Q: A tryptophan, with its broad aromatic ring, sits in a mostly helical site on a DUF2795 domain-containing protein from Intrasporangiaceae. That protein is the target for a 64-residue minibinder.

Target: MTAPTTSPAHHDGQSPPAWADDLATYLGPTAFPAAHDHLAATLIQRHAPSHLLWLLATAPRHREFQSLDELVAQIGRSTTVPPGALEPS

Starting binder: SREETERSLRRILSGYSKKSLRRFKRVVEAKLEEARRTGGRTASPEDIEYLKIPLKVIEELLNQ

This is the structural model for those sequences.
Amino acid sequence: MTAPTTSPAHHDGQSPPAWADDLATYLGPTAFPAAHDHLAATLIQRHAPSHLLWLLATAPRHREFQSLDELVAQIGRSTTVPPGALEPS
Amino acid sequence: SREETERSLRRILSGYSKKSLRRFKRVVEAKLEEARRTGGRTASPEDIEYLKIPLKVIEELLNQ
Repeated sequence: MTAPTTSPAHHDGQSPPAWADDLATYLGPTAFPAAHDHLAATLIQRHAPSHLLWLLATAPRHREFQSLDELVAQIGRSTTVPPGALEPS
Repeated sequence: SREETERSLRRILSGYSKKSLRRFKRVVEAKLEEARRTGGRTASPEDIEYLKIPLKVIEELLNQ
């Protein structure tokens, strides 16, 4: 069996990202299924911070999302895009 | 800051089509009209002021 490994670099584990919890605050499970534009309108309507709207904008724009988990997964994939897709500043 | 918020919103919203921007404008305007009708009882003055920021940006983008 694996030896117990003390890994300070992994002491937090795989916690959900803070932005995912923030999205959950504004987009509860009853918001889904919903199209990208519907989710964007909801964030605007609820006064969500602009960085949440930025995160949503990285997800596919012509797609309907079935759940918050699906949206979070898609945003996670999109935030690893090459630097040329993000503003250098 | 408010200026950074406007800049960020302008960049984000410029990536949406004009059809989507008109939809967002209707949503924001409906919220502001509801707040006026209820005398602000359904939304705080601060919430109302924050809605004016995206409305301004959307109108600027639609007029380009």

How do the two meet?

A: Every structure and binding outcome here is computed rather than measured. The binder's first helix lays Leu9 against target Ser50 and Ile12 against target Leu53 and Trp54. In the following loop, Tyr16 hydrogen-bonds to target His36. The second helix runs along the target from Asp37 to Gln45, and the third reaches target Ile44 and His47. Each trial mutates the best binder so far, called the parent.

Q: Is it correct that Y16L/D47K outperforms the parent?

A: No, it is predicted to underperform. Leucine cannot make the hydrogen bond from binder Tyr16 to target His36, and lysine reverses the charge beside target His47. Either could matter, but the variant cannot be placed reliably, so its contacts are unknown.

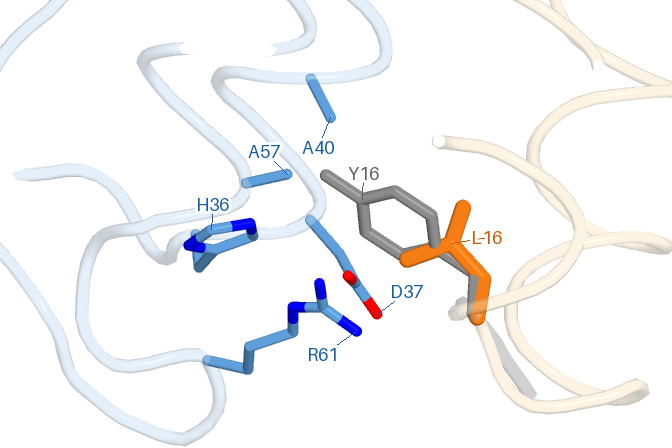
Y16L overlaid on the parent's pose near target His36, Asp37 and Ala40, with the old side chain gray, the new one orange and target residues blue. Each close-up shows one of several predicted models, with close polar atoms joined by dashes; a bond that most other predictions lack is treated as absent in the text.

Q: What is the expected outcome of F24I/R26K/K31D?

A: Probably unchanged binding, so the parent stays. In the binder's second helix, Ile24 keeps phenylalanine's contacts with target Asp37, Ala40 and Ala41 but no longer reaches Ile44. Position 26 has no lasting contact either way, and Asp31 rests against target Gln45 as lysine does. Keeping most of the packing may explain the tie.

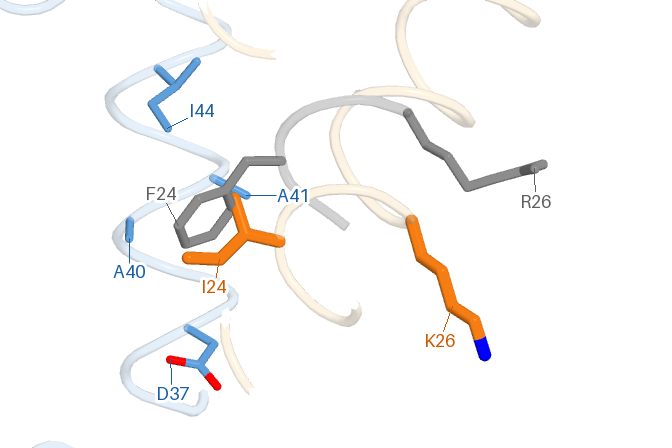
F24I and R26K, with target Asp37, Ala40, Ala41 and Ile44.

Q: Would Y16K/L51F hurt how the binder sticks?

A: Yes, it's predicted to hurt. The binder's loop trades its ring against target His36 and Ala40 for a flexible, charged chain, while position 51 grows beside target His47. No dependable pose emerges. Losing Tyr16 is a plausible cause, though it is not isolated.

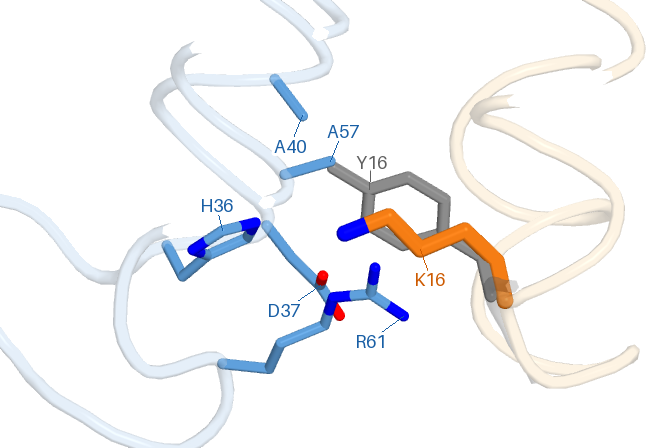
Y16K overlaid on the parent's pose near target His36, Asp37 and Ala40.

Q: Does F24I/D47S/L51A outperform the parent?

A: Yes, by a large predicted margin, and it becomes the parent. Binder Ser47 hydrogen-bonds to target His47, which the small Ala51 only grazes. Ile24 again covers target Asp37, Ala40 and Ala41, and binder Arg23 gains a salt bridge to Asp37. Since I24 also appears in the earlier tie, the smaller side chains around His47 may be what lets the binder settle, but the three mutations share the credit.

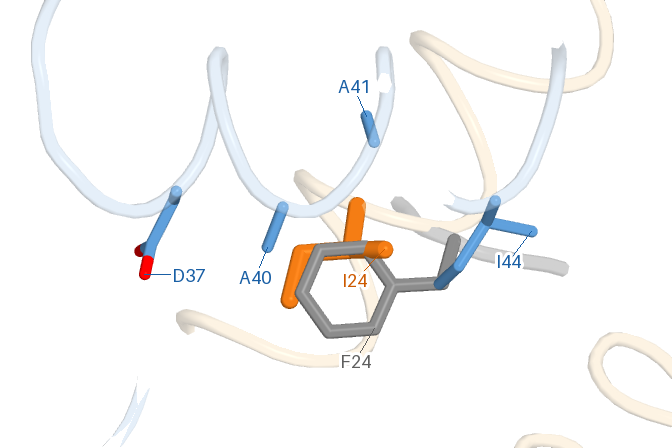
F24I beside target Asp37, Ala40, Ala41 and Ile44.

Q: What is expected from Y16M/I24V/L32P?

A: Probably much weaker binding. Binder Met16 touches target Asp37 but lacks the hydrogen bond to His36, and Val24 retains only target Ala41. Pro32 loses contact with target Gln45, and proline tends to disrupt helices. The binder shifts, taking its Ile12 off target Leu53 and Trp54.

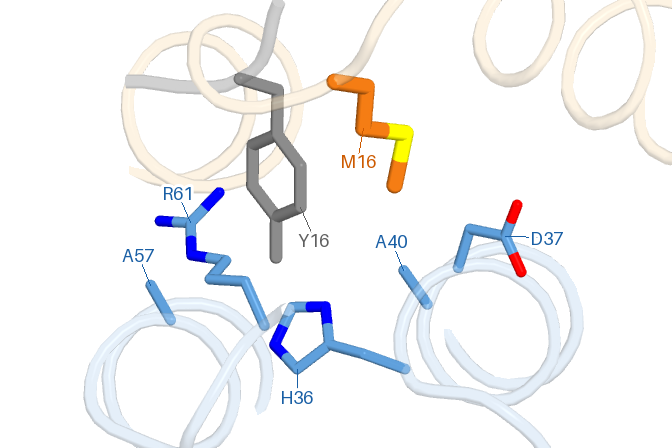
Y16M among target His36, Asp37, Ala57 and Arg61.

Q: Would S8F/P54A hurt binding?

A: No, it is predicted to help, and both mutations carry forward. Binder Ser8 hardly reaches target Ser50, whereas Phe8 spreads over Ser50, Leu53 and Trp54. Binder Ala54 keeps little of proline's contact with target Ile44. The pose adjusts, bringing binder Ile12 against target Ala57 and its backbone into a hydrogen bond with Arg61. Covering the nonpolar patch with a ring is a likely explanation, although the mutations come together.

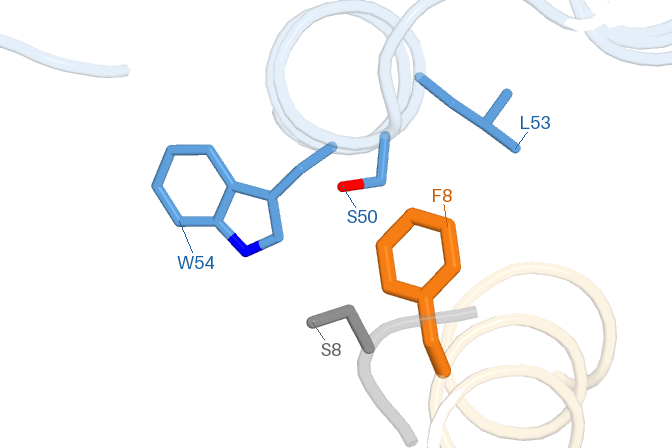
S8F beside target Ser50, Leu53 and Trp54.

Q: Is it correct that F8Y/R23A/I24L beats this parent?

A: No, it is predicted to fall far short, with no trustworthy pose. Alanine cannot make binder Arg23's salt bridge to target Asp37, tyrosine adds a hydroxyl to the ring facing target Leu53 and Trp54, and leucine changes the branching at position 24. Their effects cannot be separated.

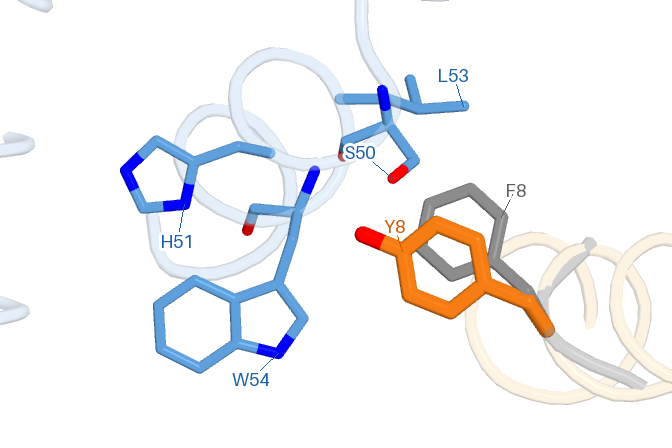
F8Y overlaid on the parent's pose near target Ser50, His51, Leu53 and Trp54.

Q: What is the expected outcome of L13F/S20T/R23K?

A: Probably greatly diminished binding. In the parent, Ser20 and Arg23 both engage target Asp37, while Leu13 only brushes target Ile44. Threonine keeps a hydroxyl and lysine a positive charge, so their geometry may be at fault, or Phe13 may be too bulky. The variant's placement is too uncertain to tell.

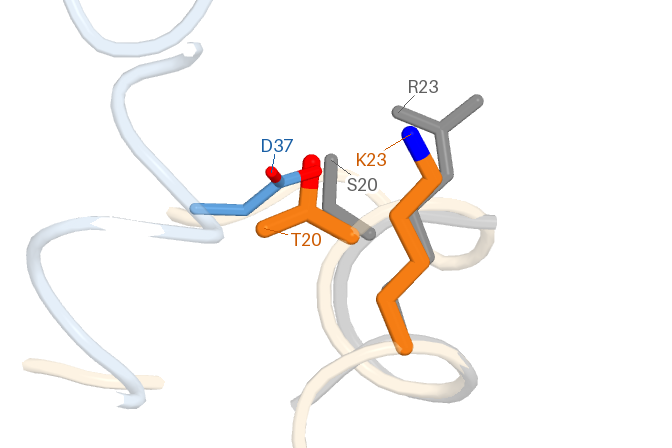
S20T and R23K overlaid on the parent's pose near target Asp37.

Q: Would F8E/I24L/A43L hurt how it sticks?

A: Yes, it's predicted to hurt badly. Glutamate puts a charge where binder Phe8 covers target Leu53 and Trp54, and burying an unpaired charge is usually costly. Binder Leu24 recurs in a poor variant, and Ala43 is a loop residue with no regular target contact in the parent. Without a settled pose, the cause stays open.

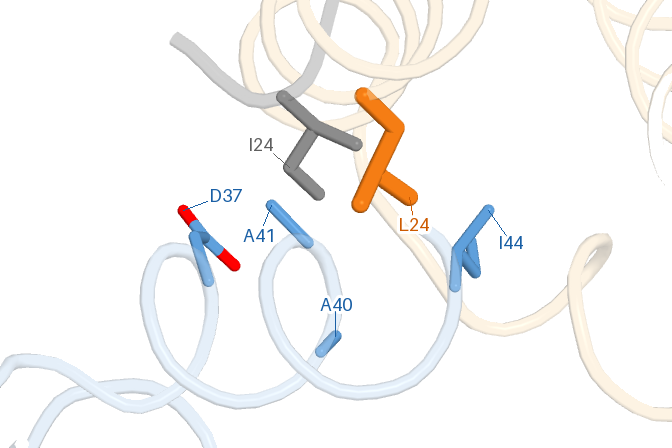
I24L with target Asp37, Ala40, Ala41 and Ile44.

Q: Does I12V/Y50V outperform the parent?

A: No, its predicted binding is far weaker. Binder Val12 keeps target Ala57 and the backbone bond to Arg61 but loses Leu53 and Trp54. In the third helix, Val50 gives up tyrosine's packing against target Ile44 and His47. Both replacements are hydrophobic, so the trouble seems to be reach.

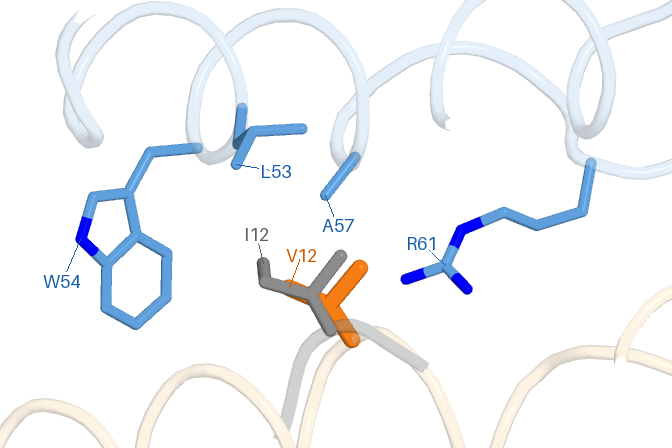
I12V beside target Leu53, Trp54, Ala57 and Arg61.

Q: What should be expected of F8I/S47D?

A: Probably diminished binding. Binder Ile8 still meets target Ser50 and Trp54 but misses Leu53. Binder Asp47 hydrogen-bonds to target His47, which serine merely rests against in this parent. That added bond does not rescue the pair, perhaps because the ring's wider coverage matters more.

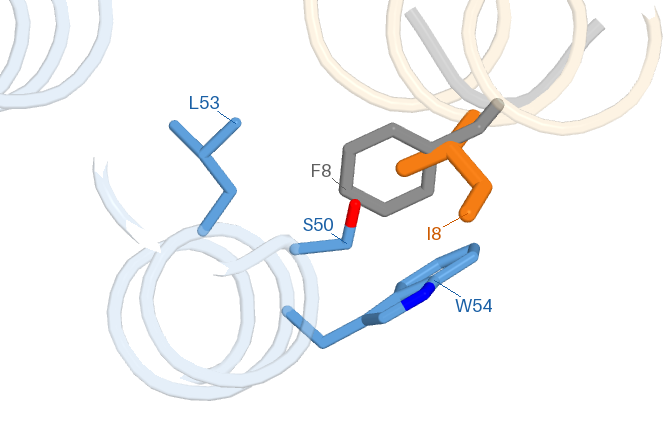
F8I beside target Ser50, Leu53 and Trp54.

Q: Would R11W/I24Y/V28M hurt binding?

A: Yes, a large loss is predicted, and no clear binding arrangement emerges. In the parent, Arg11 has no stable target contact and Val28 just skims target Ile44. Tyr24 might fit poorly against target Asp37 and Ala41, but phenylalanine is accommodated there in the starting binder, so size alone is an incomplete explanation.

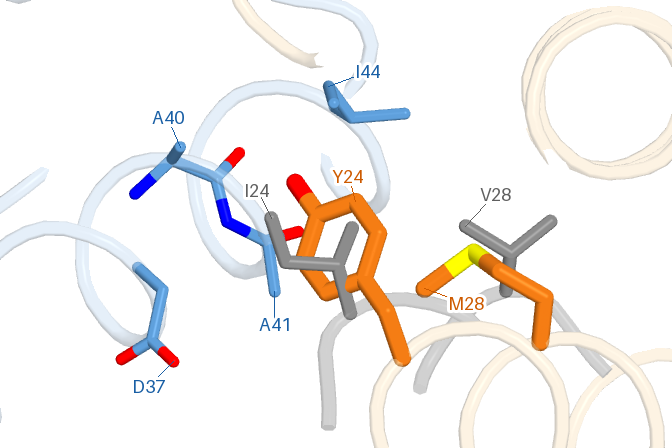
I24Y and V28M, with target Asp37, Ala40, Ala41 and Ile44.

Q: Is it correct that G15Y/R23N outperforms the parent?

A: No, it is predicted to do far worse. Binder Tyr15 reaches target Trp54, but binder Ile12 loses target Ala57 and its backbone bond to Arg61. Asn23 replaces the salt bridge to target Asp37 with a hydrogen bond from a neutral side chain. The new aromatic contact apparently cannot repay those losses.

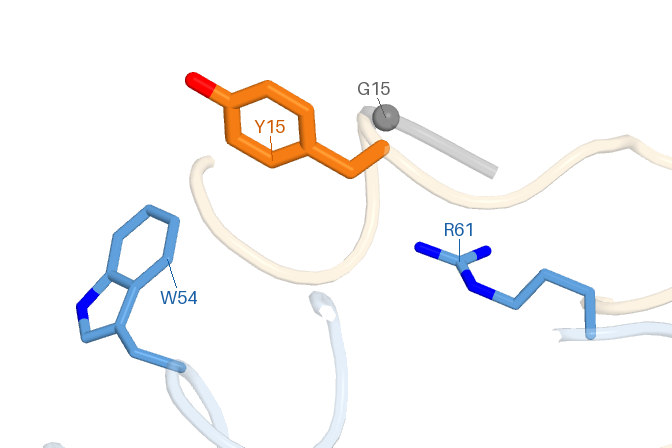
G15Y near target Trp54 and Arg61, with the parent overlaid on the new pose.

Q: What is the expected outcome of I12M/S47F?

A: Probably much weaker binding. Binder Met12 holds target Leu53, Ala57 and Arg61 but, like valine, misses Trp54. Binder Phe47 lies against target Gln45 and His47, while binder Lys31 loses its hydrogen bond to the Gln45 backbone. That bond also disappears with I12V/Y50V, so either shared loss could matter.

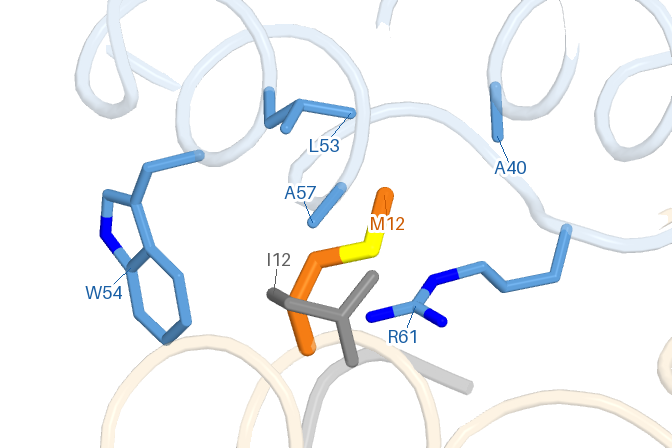
I12M among target Ala40, Leu53, Trp54, Ala57 and Arg61.

Q: Would R11D/Y50H hurt how it sticks?

A: Yes, it's predicted to hurt considerably. Binder His50 keeps target Ile44 and His47 and even hydrogen-bonds to the Ile44 backbone, so its contacts don't explain the drop. Binder Asp11 reverses a charge and scarcely meets target Trp54. The cost may be indirect, since binder Ile12 loses target Ala57 and Arg61, although Gly15 picks up a backbone bond to the latter.

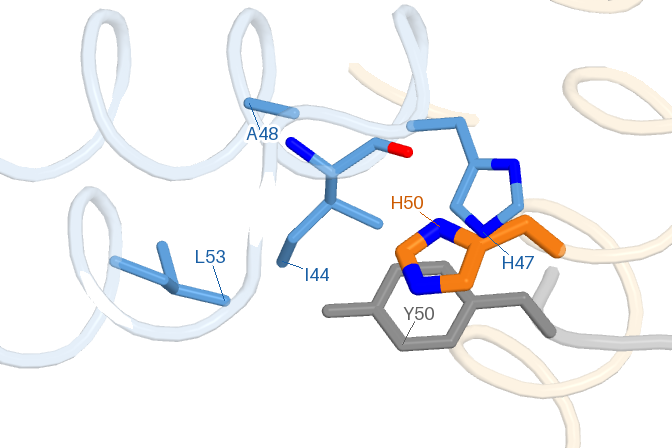
Y50H beside target Ile44, His47, Ala48 and Leu53.

Q: Does S20Y/R23Y/V27H outperform the parent?

A: No, it is predicted to underperform by a wide margin. Binder Tyr20 touches target Asp37 without serine's hydrogen bond, and Tyr23 lies on target Ala41 and Ile44 with the salt bridge gone. Position 27 moves from target Ala41 and Gln45 to Ile44, His47, Leu53 and the Ala48 backbone. The binder sits differently, plausibly because those polar links to Asp37 help align its second helix.

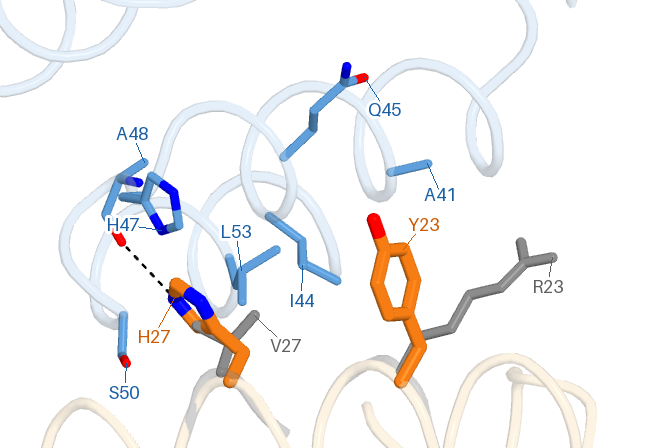
V27H and R23Y near target Ala41, Ile44, His47 and Leu53, with the parent overlaid on the new pose.

Q: Which design ranks best overall?

A: The one combining F24I/D47S/L51A with S8F/P54A, which is predicted to bind far better than the starting binder.

Its sequence: SREETERFLRRILSGYSKKSLRRIKRVVEAKLEEARRTGGRTASPESIEYAKIALKVIEELLNQ

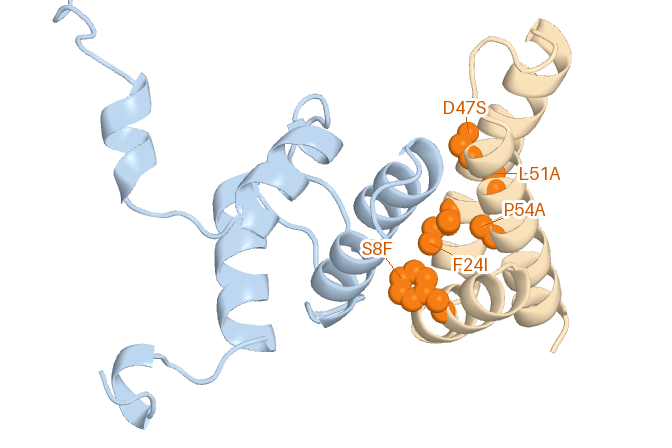
The whole final complex, with the target pale blue, the binder pale orange and side chains that differ from the start as orange spheres.

Q: What does this target want from a binder?

A: The predictions favor nonpolar cover for target Leu53 and Trp54, supplied by a phenylalanine at binder position 8 and an isoleucine at 12. They favor polar partners nearby: binder Tyr16 for target His36, and binder Ser20 and Arg23 for target Asp37. Further along, the best design sets branched Ile24 and Val27 against target Ala41, and Lys31 against target Gln45. Its Tyr50 spans target Ile44 and His47, with small residues at binder positions 47 and 51.

Because the mutations come in groups, each preference is an inference. With that caution, the predictions argue against shrinking or charging the side chains over the tryptophan patch, replacing the loop tyrosine, disturbing the partners of Asp37 even conservatively, or putting proline in the second helix. They also disfavor new contacts that come at the expense of these.